Client: The target is PTS sorbose transporter subunit IIC from Bacillota, possibly just one domain of it: MGEIVLVRVDDRLIHGQVMTKWSRGMNTNALFVVDNATAKDPFMKDIYTMSSSSSGMTIKVFSEDEVLDYWTKTNFEKFNAILLFKTIAAVDSVIEKGLPVKRLNLGGIAKKADSKFVIPTVAVKPADVELLKKLDEKGVDIFFQTVPDTKSVTFKDALKSL

The starting binder is a nanobody of 121 residues: QVQLVETGGGLVQPGGSLRLSCTASGFTYTWSSDHWVRQAPGKGLEWLSSIRSDGNTKSYADSVKGRFTISRDNAKNTLYLQMNSLQPDDTAVYFCARVVLLDFLNFGIYWGQGTQVTVSS

How does it sit on the target?

Consultant: None of these binders has been made or assayed, so structures and outcomes alike are predictions. Numbering runs sequentially along each chain, without an antibody scheme.

The nanobody covers a largely helical stretch of the target, from Pro42 to Ser55. Binder Ser33 and His35 in CDR1 hydrogen-bond to target Asp46, and Arg52 in CDR2 forms a salt bridge with it. Framework Trp47 and Trp111 lie against target Phe43, while CDR3 spreads nonpolar side chains over target Ile47, Met50 and their surroundings.

Client: The first step is H35L. The binder's histidine rests against target Phe43 and Asp46, hydrogen-bonding to the latter. What happens?

Consultant: It ranks worse than the start, and no reliable bound arrangement emerges. Leucine could suit a phenyl ring, but it probably leaves the aspartate short of a polar partner.

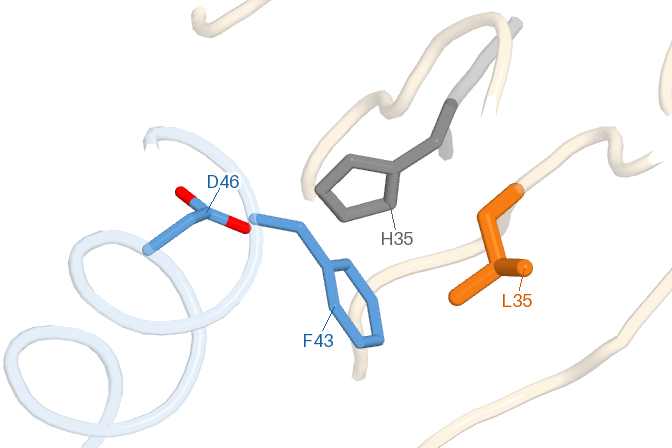
H35L is shown with the old side chain in gray, the new one in orange, and target Phe43 and Asp46 in blue. Throughout, dashed lines are the polar contacts of just the one model drawn; the text follows the consensus of the predictions, so the two can differ.

Client: What about L105D? In CDR3, Leu105 touches target Ile14, Met19 and Ile59, with a backbone hydrogen bond to Ser51.

Consultant: Predicted binding is greatly reduced. The new contacts are uncertain, but burying a carboxylate among those nonpolar side chains would likely mean stripping away its water with little in return.

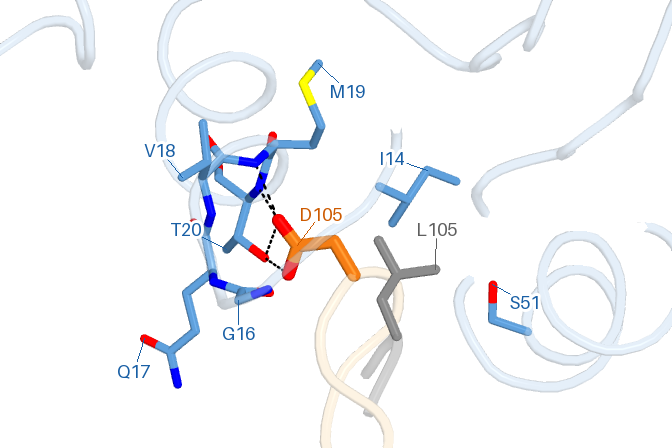
L105D appears among target residues including Ile14, Met19 and Ser51.

Client: And H35W, at the histidine beside target Phe43 and Asp46?

Consultant: That ranks far worse, with no dependable placement of the binder. Tryptophan can donate a hydrogen bond, but its larger ring probably crowds the site and puts the donor out of position.

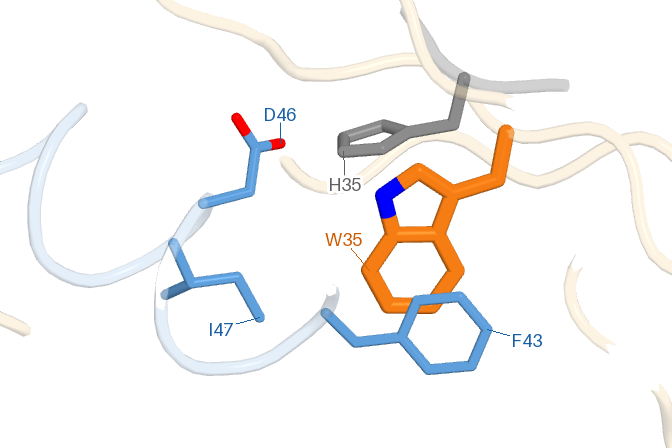
H35W is drawn with target Phe43, Asp46 and Ile47.

Client: Binder Phe104 in CDR3 lies against target Ser51 and Ser55. How does F104L fare?

Consultant: It is predicted to diminish binding. Leucine keeps the nonpolar character while changing the shape, but the complex is too uncertain to show why that matters.

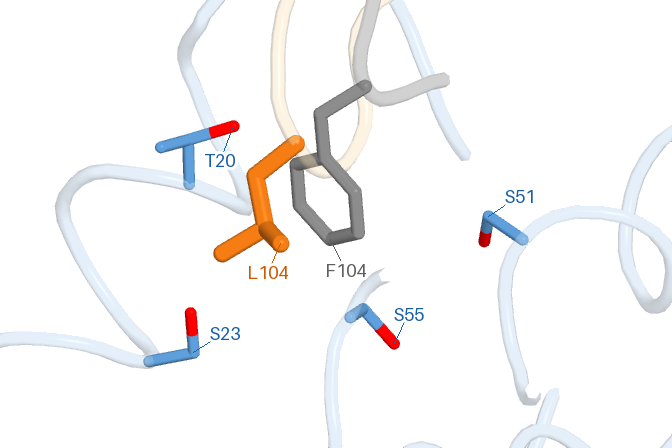
F104L is shown near target Thr20, Ser23, Ser51 and Ser55.

Client: Does F104V, facing those same two serines, behave similarly?

Consultant: It ranks about level with the start, which remains the best design so far. Val104 makes a backbone hydrogen bond to target Thr20. Binder Asp103 gains contact with Thr20 and a salt bridge to target Arg24, and binder Asn106 meets target Gly16, while Leu105 loses its backbone bond to target Ser51. The loop seems to settle differently, with gains offsetting losses.

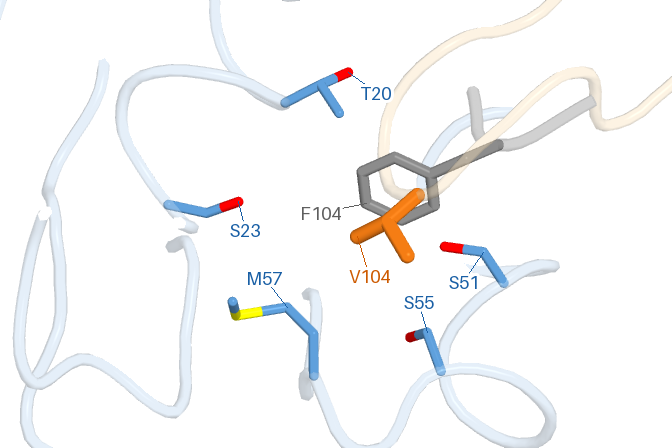
F104V appears with target Thr20, Ser23, Ser51, Ser55 and Met57.

Client: S33M replaces the binder serine that hydrogen-bonds to target Asp46. What follows?

Consultant: The modelled interface deteriorates sharply, leaving no trustworthy geometry. Methionine removes the hydroxyl and adds a long chain beside the carboxylate, and either could be responsible.

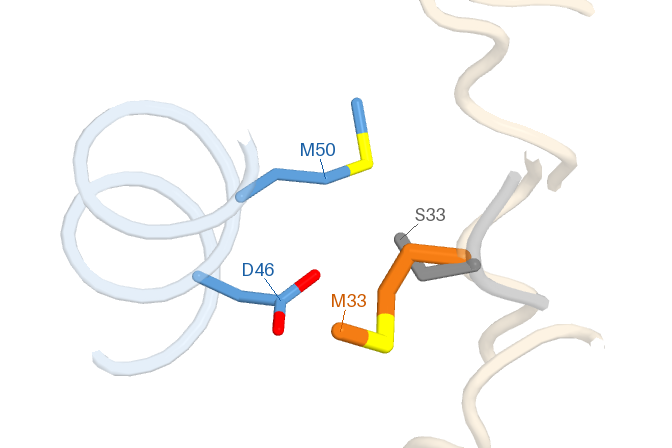
S33M is laid onto the earlier design's pose beside target Asp46 and Met50.

Client: Its neighbour Ser32 only grazes target Met50. What does S32W do?

Consultant: Predicted binding is essentially unchanged, so serine stays. Tryptophan also just brushes Met50, suggesting that its bulk adds little useful surface. Elsewhere, binder Phe104 gains contact with target Ile59, and binder Trp111 loses target Phe43.

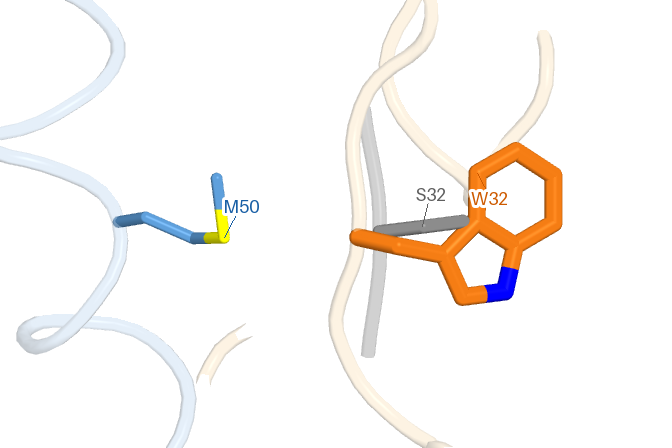
S32W is shown next to target Met50.

Client: Suppose binder His35, the partner of target Phe43 and Asp46, takes the replacement H35T.

Consultant: The design ranks far worse, and its position on the target is unresolved. Threonine is polar but probably too short to span both partners. Taken with leucine and tryptophan, this suggests that histidine supplies a particular combination of reach, shape and hydrogen bonding.

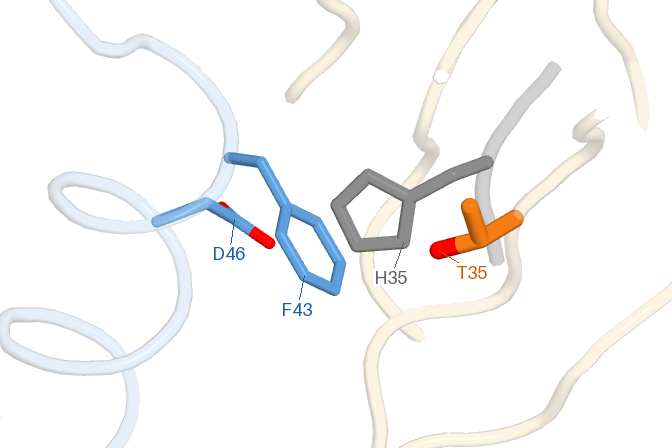
H35T is drawn beside target Phe43 and Asp46.

Client: In CDR1, Trp31 leans on target Ser53 and Ser54. How about W31N?

Consultant: This is predicted to boost binding, and it becomes the best design so far. Asn31 makes only a glancing contact with target Met50, so the contacts don't explain the gain. Perhaps a small polar residue suits this edge of the site, or the loop's shape, better than a bulky ring.

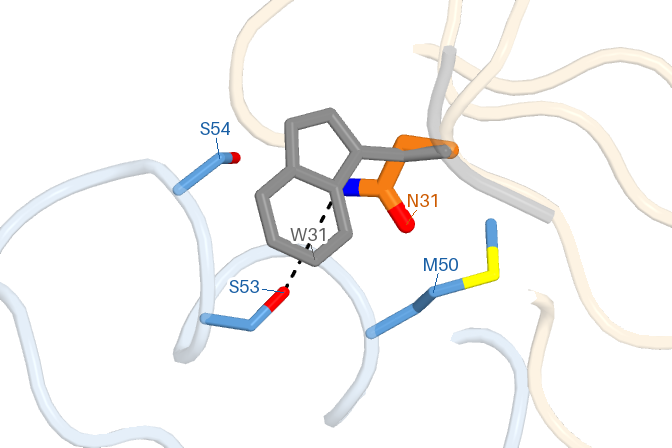
W31N appears with target Met50, Ser53 and Ser54.

Client: With Asn31 carried forward, the next step is V99L. In CDR3, Val99 sits against target Phe43, Ile47 and Met50.

Consultant: Predicted binding is reduced. Leu99 still meets Phe43 and Ile47 but loses Met50. Valine branches closer to the backbone, and that compact shape apparently fits better among the three.

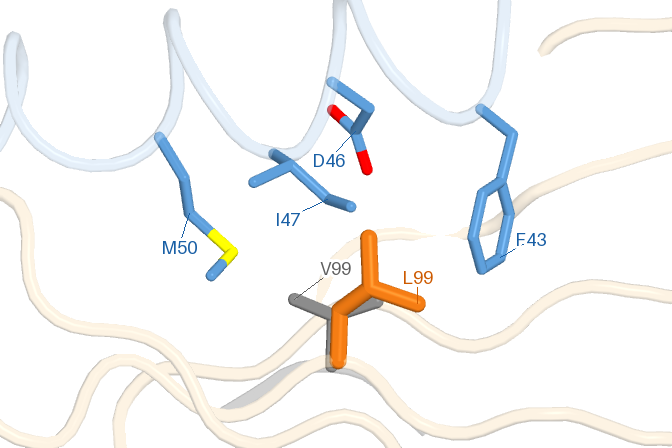
V99L is shown among target Phe43, Asp46, Ile47 and Met50.

Client: And R52W? Here binder Arg52 has its salt bridge to target Asp46, a hydrogen bond to Thr49 and contact with Met50.

Consultant: It ranks far below the best design so far, without a credible docked structure. Tryptophan might cover a methionine, but it lacks arginine's positive charge and flexible reach, which likely matter for the two polar partners.

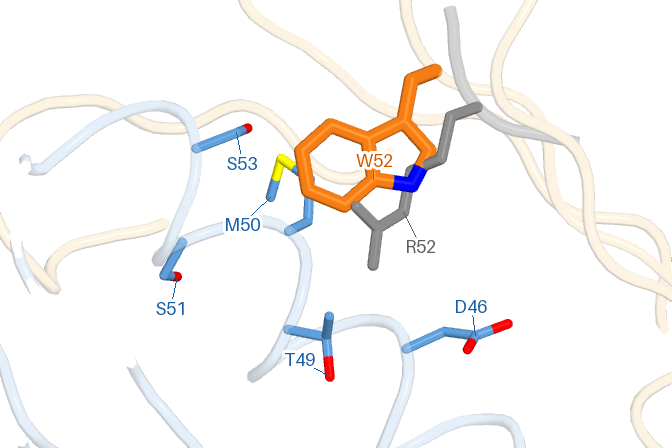
R52W is drawn with target residues including Asp46, Thr49 and Met50.

Client: What does S32I do at the binder serine that skims target Met50?

Consultant: It is predicted to diminish binding severely, and no contacts can be assigned with confidence. Size alone is an unlikely cause, since tryptophan is tolerated, albeit in the starting design. Isoleucine's branching next to the backbone may distort CDR1.

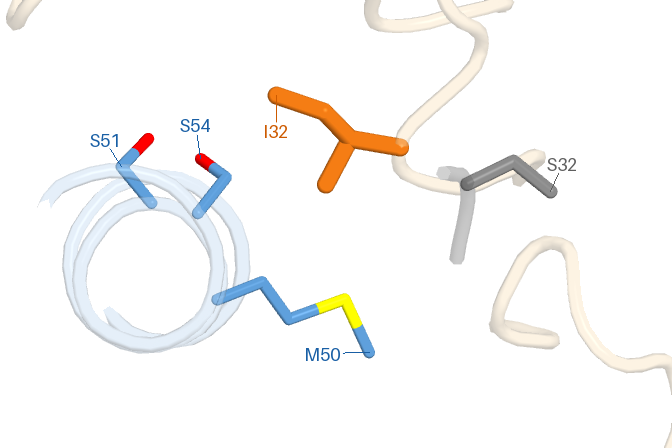
S32I appears near target Met50, Ser51 and Ser54.

Client: Lys58 in CDR2 has no consistent contact with the target. What comes of K58I?

Consultant: Predicted binding is improved, making W31N+K58I the best design so far. Ile58 has no lasting target contact either, so any explanation is indirect. It might steady the local backbone, or removing a positive charge might help.

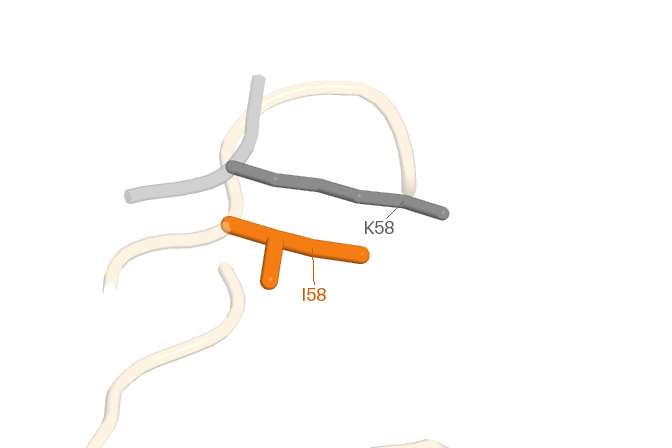
K58I is shown with no target residue close enough to be drawn.

Client: On that background, how does N106G do? This CDR3 asparagine touches target Gln17 only lightly.

Consultant: The modelled interface deteriorates badly, and the binder has no well-defined placement. So faint a contact hardly accounts for that. Glycine may make the loop too flexible to hold the neighbouring side chains in position.

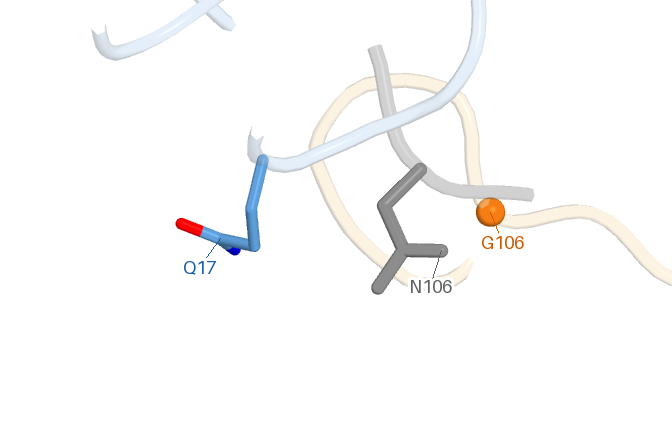
N106G is drawn beside target Gln17.

Client: Next door, binder Phe107 now rests on target Ile47 and Tyr48. What about F107G?

Consultant: It ranks far worse, with the bound geometry left in doubt. Removing the whole side chain probably uncovers that nonpolar patch and may loosen CDR3 too.

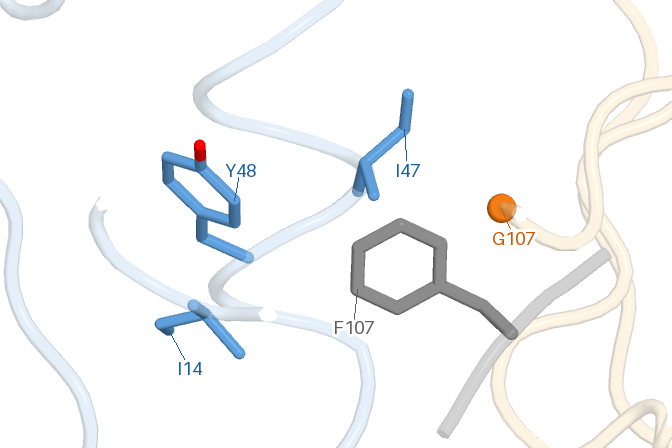
F107G is laid onto the earlier design's pose with target Ile14, Ile47 and Tyr48.

Client: How does V99W fare, where the binder's valine meets target Phe43, Ile47 and Met50?

Consultant: Predicted binding is heavily reduced, and no convincing complex results. With leucine worse and tryptophan far worse, the likely lesson is that there is little spare room against this helix.

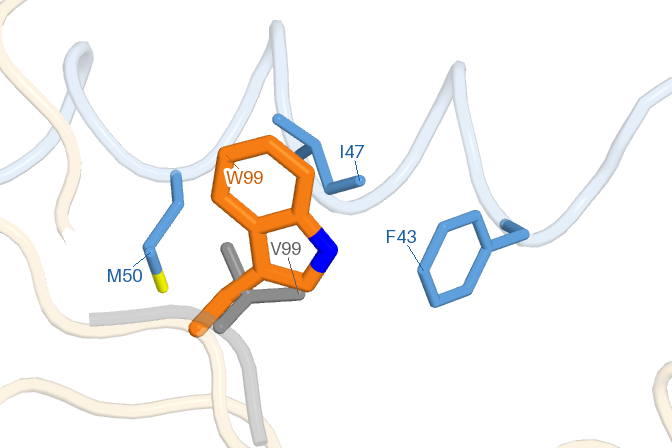
V99W appears among target Phe43, Ile47 and Met50.

Client: Binder Val100 makes marginal contact with target Met50. What happens with V100A?

Consultant: That replacement ranks worse. Ala100 has no persistent contact with the target. Little direct contact is lost, so valine may matter more for supporting the shape of CDR3.

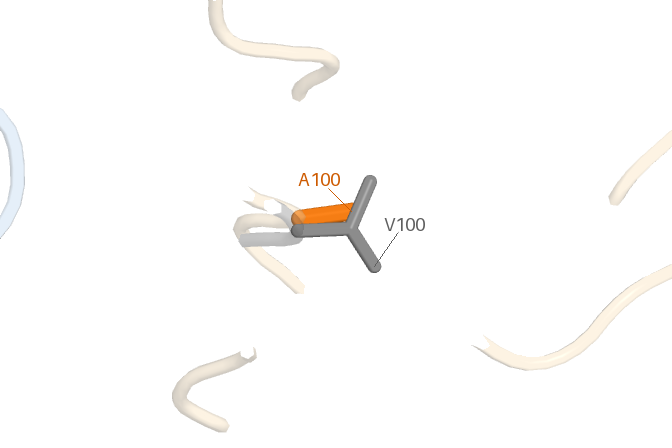
V100A is shown without target residues, none being near enough to draw.

Client: And F107W, at the binder ring lying on target Ile47 and Tyr48?

Consultant: The modelled interface improves, and the replacement is kept. Trp107 retains both partners and also reaches target Ile14. Binder Phe104 gives up a backbone hydrogen bond to target Thr20, and binder Leu105 loses target Ile59, but the broader ring's nonpolar coverage seems to outweigh both losses.

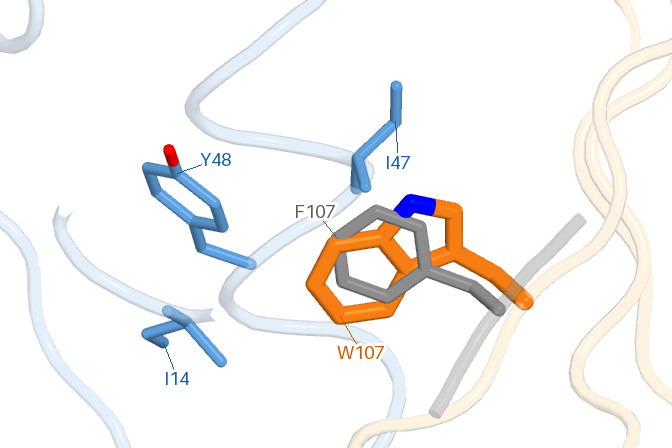
F107W is drawn with target Ile14, Ile47 and Tyr48.

Client: Which design comes out best overall?

Consultant: W31N+K58I+F107W ranks far better than the start, and its interface is predicted with confidence. Its sequence is: QVQLVETGGGLVQPGGSLRLSCTASGFTYTNSSDHWVRQAPGKGLEWLSSIRSDGNTISYADSVKGRFTISRDNAKNTLYLQMNSLQPDDTAVYFCARVVLLDFLNWGIYWGQGTQVTVSS

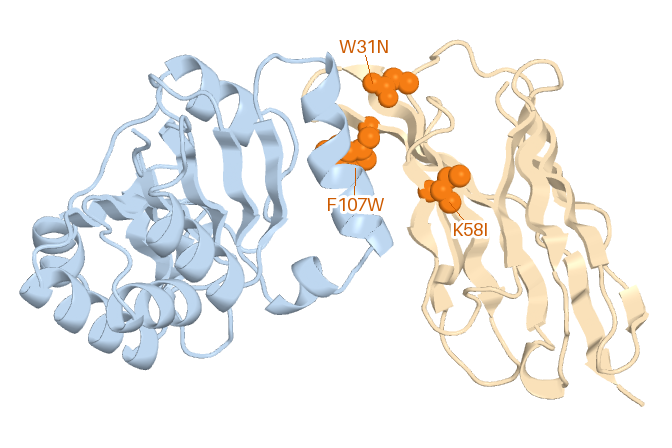
The whole final complex shows the target in pale blue and the binder in pale orange, with the side chains of W31N+K58I+F107W as orange spheres.

Client: What does this target want from a binder?

Consultant: The predictions favor closely fitted polar partners around target Asp46: a small hydroxyl at binder position 33, histidine at 35 and positively charged arginine at 52. Beside these they favor nonpolar side chains sized to the space. Compact Val99 fits among target Phe43, Ile47 and Met50, Leu105 covers target Ile14 and Met19, and a large aromatic at 107 spans target Ile14, Ile47 and Tyr48. Binder Trp47, Leu101, Ile109 and Trp111 add contact, though no step probes them.

Away from that core, asparagine is preferred to tryptophan at binder position 31, and isoleucine to lysine at 58, for unclear reasons. Position 104 accepts phenylalanine or valine better than leucine.

The predictions argue against disturbing the partners of target Asp46, enlarging binder residue 99, putting an acid at 105, or placing glycine at 106 or 107. They also disfavor isoleucine at 32 and alanine at 100, so a residue with little target contact is not necessarily free to change.